A binder for this site on the DUF1801 domain-containing protein of an Ignavibacteria bacterium faced a mixed chemical problem. Aromatic and small aliphatic side chains lay among polar groups and glycine-containing loops, so covering the nonpolar surface also meant accommodating groups that would otherwise hydrogen-bond to water.

Target sequence: METKTTTIDQYLKTVDADKRRVLEDIRSSIRALVPDAVECINYGVPTFKLNGKNLIHFAAAKNHCSLFPGPGAIAAFSEELTAFATSKGTIRFTVESPLPKSLVRKIVKHLVEKTSSRA

Starting nanobody (VHH) sequence: QVQLVEYGGGSVQAGGYLRLSCVASGSTSSILYNGWYRQAPGKERELVASILIFGSTEYADSVKGRFTISRDNAKNTVYLQMNSLKPEDTAVYYCAAVTTSNFDIPYWGQGTQVTVSS

In silico complex, binder last:
């Protein structure tokens, strides 16, 4: 069944309530930390852009949620991520074991510096 | 790095069918999105169908009900079943992939020609 979503609000309405709550917490943290970031859906996935470039993505799956900060961020925070399943570009978490707010904030700050990256 | 190769293009009469396949190799475990795009002469490349690794699909209005995108994860292959073909479907069809390591730059195949004669 085909579903078209064009905003993060529309995307999150399709997500189970428990996952929606956890992803909304992440969304709110990003909006607070990076007020200039713009929300969109990029390749079907909730996305924040900063200065026209992708900053970070997230999604819900059947049995987990994912944050997509890219492989550089995962490498940079490998010690803090030992409790979470990771792969190239992806951090998996669950409603029962969400990413700590402080870790999300650190990852986002790292990505903001990278997105401004000509420095 | 991801490499994509399209197969299955060719010529068919209107009302016919074709099945395209796109075989991915390289770092395929990071693919989040696959898309089929097409470009007719003198026109912009347009999305035909897409599929996310989580299962959701999207279709251009012009192909809804006639085309079906699917993915075989074991073979790293994405298919486009094209039924009830029309001359307007004539184009070069391109496979695209987007990875979780870089959402900015899709990987593209070389394209395969589909020609639908009346």
């Amino acid at each position: 069944m085909e579903t078209k979503t064009t905003t993060i609000d529309q995307y999150l309405k399709t997500v189970d309530a428990d996952k929606r709550r956890v992803l909304e917490d992440i969304r709110s943290s990003i909006r607070a930390l990076v007020p200039d970031a713009v929300e969109c859906i990029n390749y079907g996935v909730p996305t924040f852009k900063l200065n026209g470039k992708n900053l970070i993505h997230f999604a819900a799956a059947k049995n987990h949620c994912s944050l997509f900060p890219g492989p550089g961020a995962i490498a940079a925070f490998s010690e803090e991520l030992t409790a979470f399943a990771t792969s190239k570009g992806t951090i998996r978490f669950t409603v029962e074991s969400p990413l700590p707010k402080s870790l999300v904030r650190k990852i986002v700050k790292h990505l903001v510096e990278k997105t401004s990256s000509r420095a | 790095q991801v490499q994509l190769v399209e197969y299955g293009g060719g010529s068919v009469q209107a009302g016919g069918y074709l099945r395209l396949s796109c075989v991915a190799s390289g770092s395929t475990s990071s693919i989040l999105y696959n898309g089929w795009y097409r470009q007719a002469p003198g026109k912009e490349r347009e999305l035909v169908a897409s599929i996310l690794i989580f299962g959701s699909t999207e279709y251009a209005d012009s192909v809804k009900g006639r085309f079906t995108i699917s993915r075989d994860n074991a073979k790293n292959t994405v298919y486009l079943q094209m039924n009830s073909l029309k001359p307007e479907d004539t184009a070069v069809y391109y496979c695209a992939a987007v990875t979780t390591s870089n959402f900015d730059i899709p990987y593209w195949g070389q394209g395969t020609q589909v020609t639908v004669s009346s």

All structures and binding outcomes here were computed rather than measured. Residues are numbered sequentially along each chain, without an antibody numbering scheme.

In the starting model, binder residues Y33, V98 and P106 surrounded the target's Y43, while binder residues L32, F54, T100 and F103 met the target's F68. Each design was compared with the best one up to that point, called the reference, which at first was the starting nanobody.

As a result of F54R in CDR2 and D104E in CDR3, predicted affinity decreased. The binder's F54 had rested against target residues A59, A61 and F68, whereas arginine only grazed the target's A60 and A61. Glutamate added contacts with the target's N54, but the pose shifted. Putting a charge on a nonpolar patch may have outweighed that gain, although the substitutions were not tested separately.

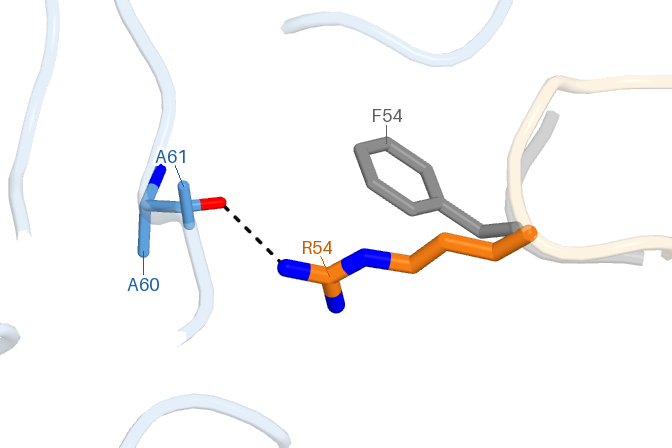
F54R near target residues A60 and A61, with the old binder laid onto the new pose, the old side chain gray, the new one orange and target residues blue. These views use one predicted model apiece and draw its polar contacts as dashes; some don't hold up in repeat predictions, and the text doesn't count them.

Against the reference, Y33W in CDR1 and F103W in CDR3 were predicted to make a better binder. Both tryptophans kept their predecessors' target partners: Y43 for W33, and V45, H57 and F68 for W103. Larger rings may have covered this surface more fully, even though the binder's L32 lost touch with the target's V45. Neither could be credited alone, and both were carried into the new reference.

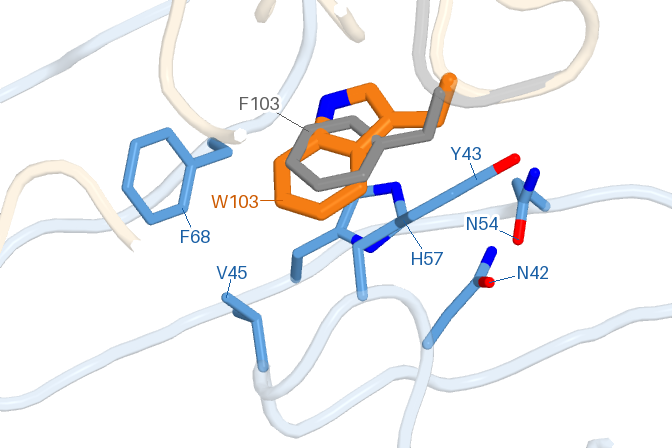
F103W among target residues Y43, V45, H57 and F68.

With L52G in CDR2 and V98L in CDR3, the nanobody was expected to bind far worse. Binder residues L52 and V98 had touched the target's V45 and Y43, respectively. The variant could not be placed reliably, leaving no new contacts to interpret. Glycine removed a nonpolar side chain and leucine added bulk, and either could have spoiled the fit.

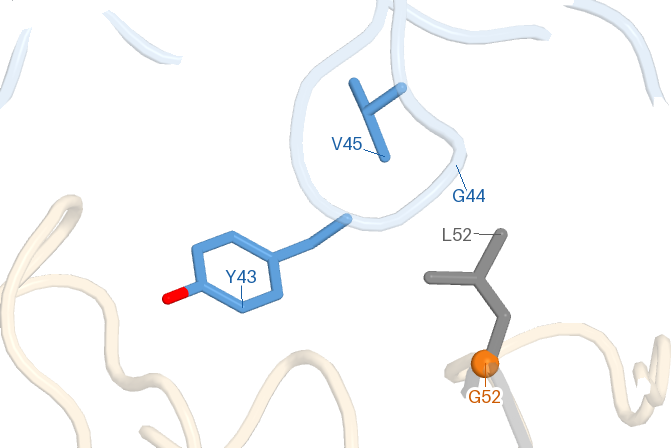
L52G beside target residues Y43, G44 and V45, laid onto the reference pose.

It seemed that L52M and V98S left predicted affinity far lower. Again, no dependable binding arrangement emerged. Methionine kept position 52 nonpolar but made it more flexible, while serine put a hydroxyl where valine had met the target's Y43 ring. Weaker hydrophobic packing was a possible cause that the model could not confirm.

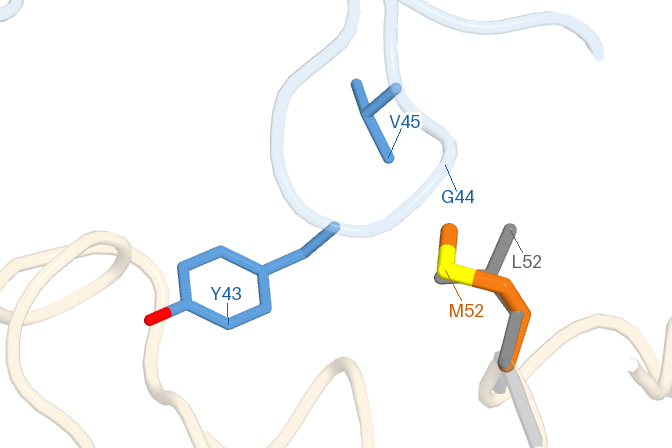
L52M superimposed on the reference pose, with target residues Y43, G44 and V45.

Relative to the reference, the CDR3 substitutions T100A and P106F seemed to strongly disfavor the modelled complex. The binder's T100 had contacted the target's F68 and G89 and hydrogen-bonded to the backbone of its K88. Alanine retained only the G89 contact. F106 engaged the target's Y43, which proline had merely brushed, and the binder's W103 reached it too. The lost threonine interactions offered the likelier explanation, though a cost from phenylalanine was not excluded.

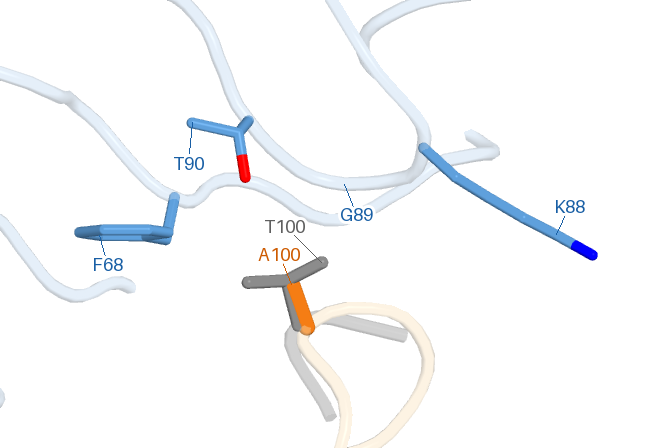
T100A with target residues F68, K88, G89 and T90.

The design carrying S30I in CDR1 and V98K was predicted to be strongly affinity-lowering. The binder's S30 had only skimmed the target's K88, whereas V98 had sat against the target's Y43. With no trustworthy pose, the cause remained open, but a long, charged lysine could have been hard to fit into a space occupied by valine.

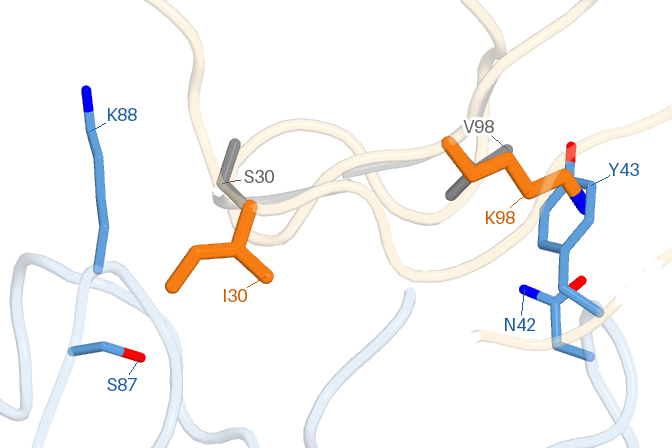
S30I and V98K laid onto the reference pose, with target residues N42, Y43, S87 and K88.

Following W103F and P106D, computed affinity fell sharply. The restored F103 kept target partners V45, H57 and F68 and added a backbone hydrogen bond to the target's N54, while D106 found no lasting partner. Binder residues F54, N102 and I105 also gained contacts, so the contacts alone did not explain the fall. An unpaired carboxylate near the target's Y43 may have been costly to strip of water.

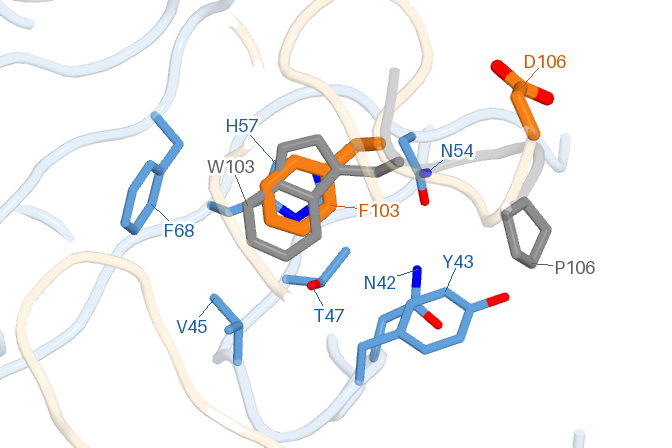
W103F and P106D with target residues Y43, V45, N54, H57 and F68.

Compared with the reference, T57R in CDR2 and V98N were predicted to give a much poorer binder. The binder's T57 had made only marginal contact with the target's E2. Arginine might in principle have paired with that acid, but the complex was too uncertain to tell. Asparagine, meanwhile, replaced a nonpolar partner of the target's Y43 with an amide, plausibly a poorer match for the ring.

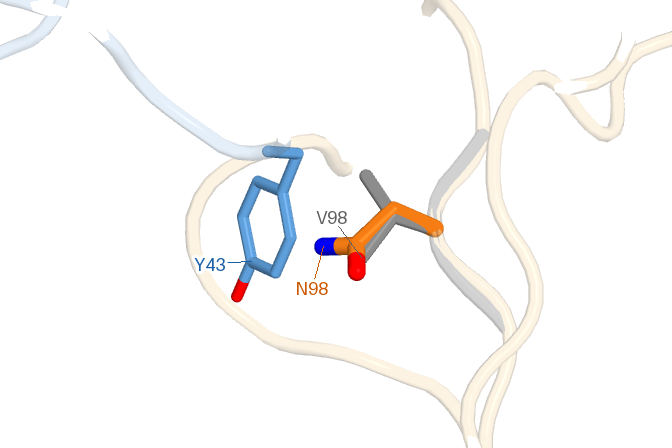
V98N beside target residue Y43, laid onto the reference pose.

When W103F and P106I were made, the nanobody was expected to bind better. I106 settled against the target's Y43, which proline had hardly reached, and F103 contacted the target's V45, N54, H57 and F68. Binder residues L32 and L52 regained the target's V45 and G44, respectively. This design differed from the W103F and P106D design only at position 106, so isoleucine was clearly preferred to aspartate, probably because it offered the ring a nonpolar surface. It became the reference, differing from the start by Y33W and P106I.

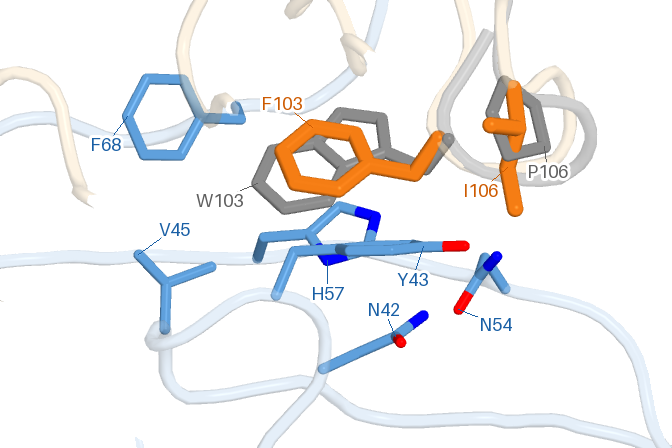
W103F and P106I with target residues Y43, V45, N54, H57 and F68.

F54L and T100S appeared to leave modelled affinity much lower. Leucine did not sustain the phenylalanine's contacts with target residues A59, A61 and F68, suggesting that hydrophobicity alone was insufficient. Serine stayed against the target's F68 but lost the G89 contact and the bond to the K88 backbone, perhaps because threonine's methyl group had oriented the hydroxyl. The binder's framework K64 also came near the like-charged K4 of the target.

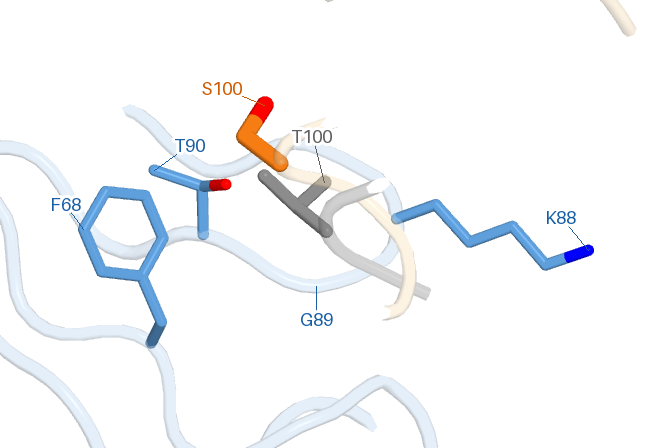
T100S beside target residues F68, K88, G89 and T90.

Set against the reference, L32N in CDR1 and F54P were predicted to strongly disfavor complex formation. Asparagine traded leucine's packing with the target's V45 and F68 for a hydrogen bond to the backbone of its Y43, and P54 made no persistent contact. The target's K88 backbone bonded to the binder's S101 instead of T100, and its V45 lost the binder's L52. The new polar interactions apparently did not repay the lost nonpolar cover.

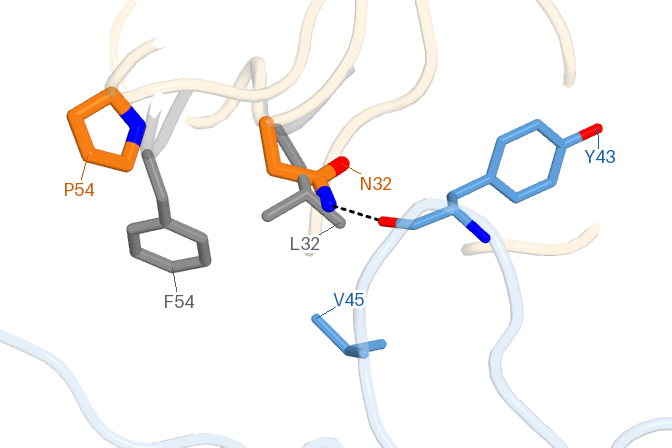
F54P and L32N with target residues Y43 and V45, the old binder laid onto the new pose.

The CDR3 pair D104S and I106W was classed in the predictions as sharply affinity-lowering. The binder's D104 had touched and hydrogen-bonded to the target's N54, and I106 had lain against the target's Y43. Serine may have been too short or tryptophan too bulky, but no credible pose was available to distinguish these possibilities.

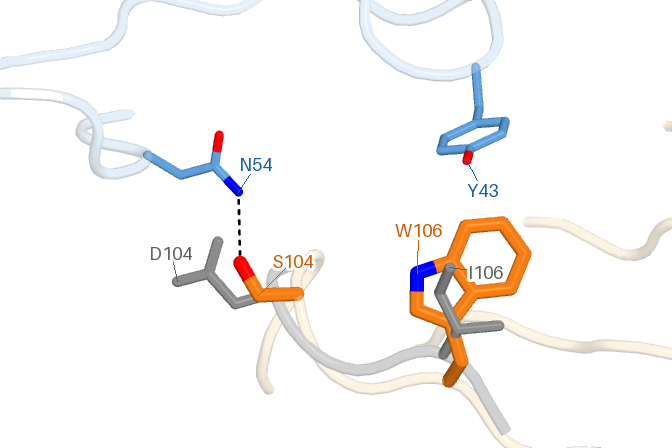
D104S and I106W with target residues Y43 and N54.

As a result of T100K and F103I, predicted affinity dropped steeply. Lysine gave up threonine's contacts, made a backbone hydrogen bond to the target's T90 and brought positive charge near its R92. Isoleucine kept the target's V45 and H57 but missed N54 and F68. The pose moved, and the binder's F54 also lost the target's A59 and F68. Charge repulsion and the uncovering of F68 could both have contributed.

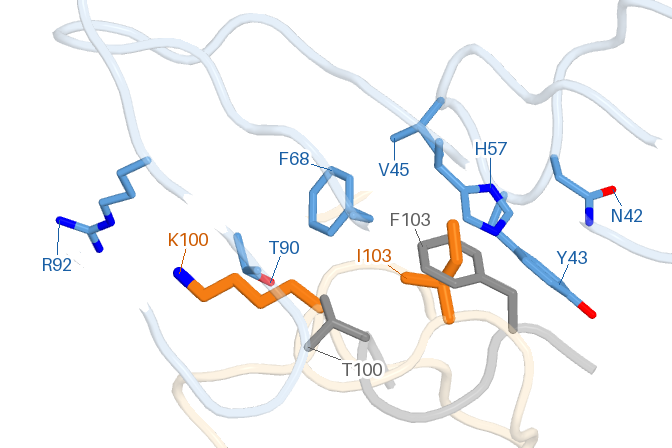
F103I and T100K with target residues V45, H57, F68, T90 and R92.

Against the reference, F54S and F103W were predicted to yield a poorer binder. Serine lost the hold on target residues A59, A61 and F68. W103 retained phenylalanine's partners and added the target's Y43, but binder residues L32 and L52 both left the target's V45. Because tryptophan at 103 had been part of an earlier gain, removing the ring at 54 was the more probable cause.

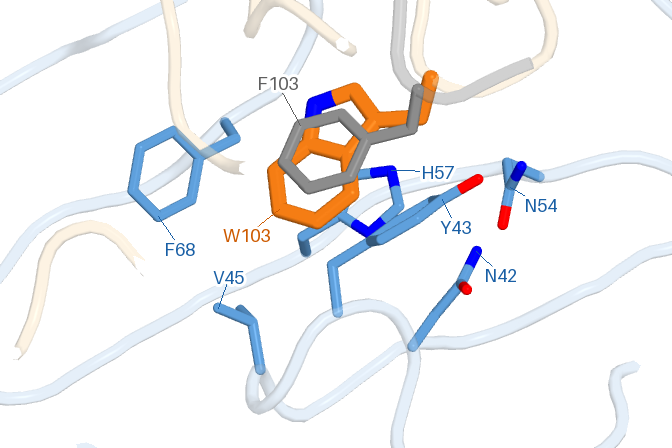
F103W among target residues Y43, V45, N54, H57 and F68.

Once L52E and T100S were introduced, the nanobody was expected to bind far worse. Glutamate put a charge where leucine had covered the target's G44 and V45, and serine again removed the methyl group from a residue that had bridged the target's F68 and K88 loop. The binding geometry was unresolved, so neither could be singled out.

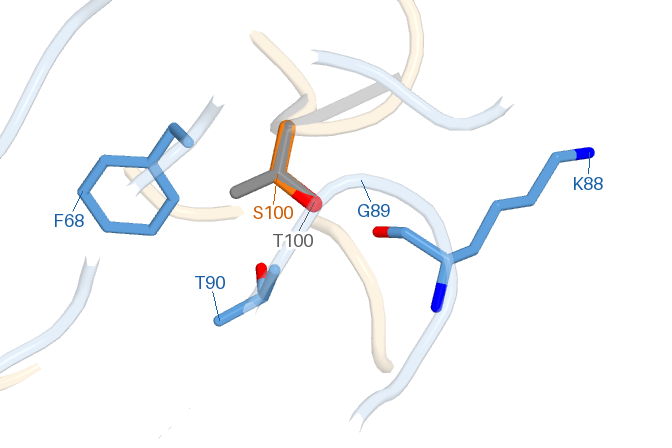
T100S laid onto the reference pose, with target residues F68, K88, G89 and T90.

It seemed that V98L and D104N left computed affinity far lower. L98 still touched the target's Y43, and N104 still hydrogen-bonded to the target's N54, though with less packing. The binder's S101 slipped away from the target's K88. These modest changes did not account for so large a loss, which might have reflected valine's shape or aspartate's charge.

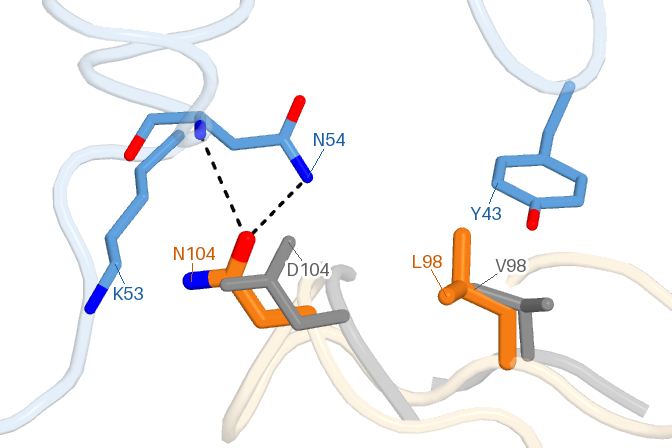
D104N and V98L with target residues Y43, K53 and N54.

Relative to the reference, L52V in CDR2 and S101T in CDR3 seemed to favor formation of the predicted complex. The shorter valine kept contact with the target's G44 but not V45. Threonine retained serine's contact with the target's K88 and also reached its helical P71, plausibly through the added methyl group. Their separate contributions were unknown, and both were kept.

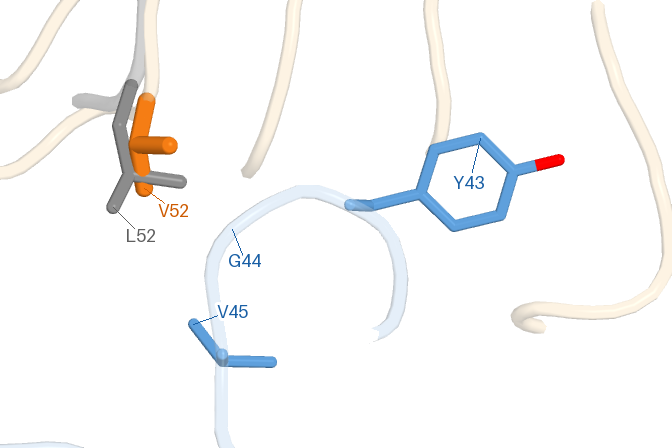
L52V beside target residues Y43, G44 and V45.

That design was the best overall. It carried Y33W, L52V, S101T and P106I, had a confidently modelled interface, and was predicted to bind far better than the starting nanobody.

Final sequence: QVQLVEYGGGSVQAGGYLRLSCVASGSTSSILWNGWYRQAPGKERELVASIVIFGSTEYADSVKGRFTISRDNAKNTVYLQMNSLKPEDTAVYYCAAVTTTNFDIIYWGQGTQVTVSS

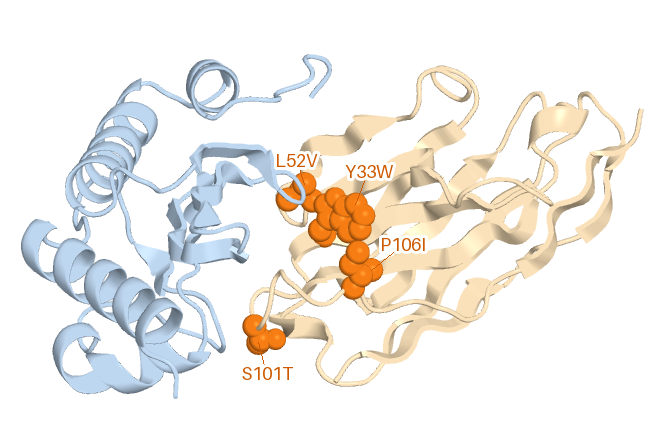
The whole final complex, with the target pale blue, the binder pale orange and side chains that differ from the start as orange spheres.

The predictions favored nonpolar cover around two target rings, although paired substitutions left most single-position preferences as inferences. The target's Y43 was best served by an aromatic W33, a compact V98 and an aliphatic I106 on the binder. Around the target's F68, the binder's F54 extended to target residues A59 and A61, and an aromatic residue at binder position 103, phenylalanine in the best design, spanned the target's V45 and H57. Binder residues L32 and V52 added aliphatic cover at the target's V45 and G44. The favored polar residues on the binder were T100, bonded to the target's K88 backbone, T101, reaching its P71, and D104, bonded to its N54.

Every design that replaced the binder's F54, V98, T100 or D104 was predicted to bind worse, even with conservative replacements, as was every design that introduced charge at 52, 54, 98, 100 or 106. The predictions therefore favored keeping those four residues, keeping charge off the nonpolar contacts, and not trading close packing for extra hydrogen bonds.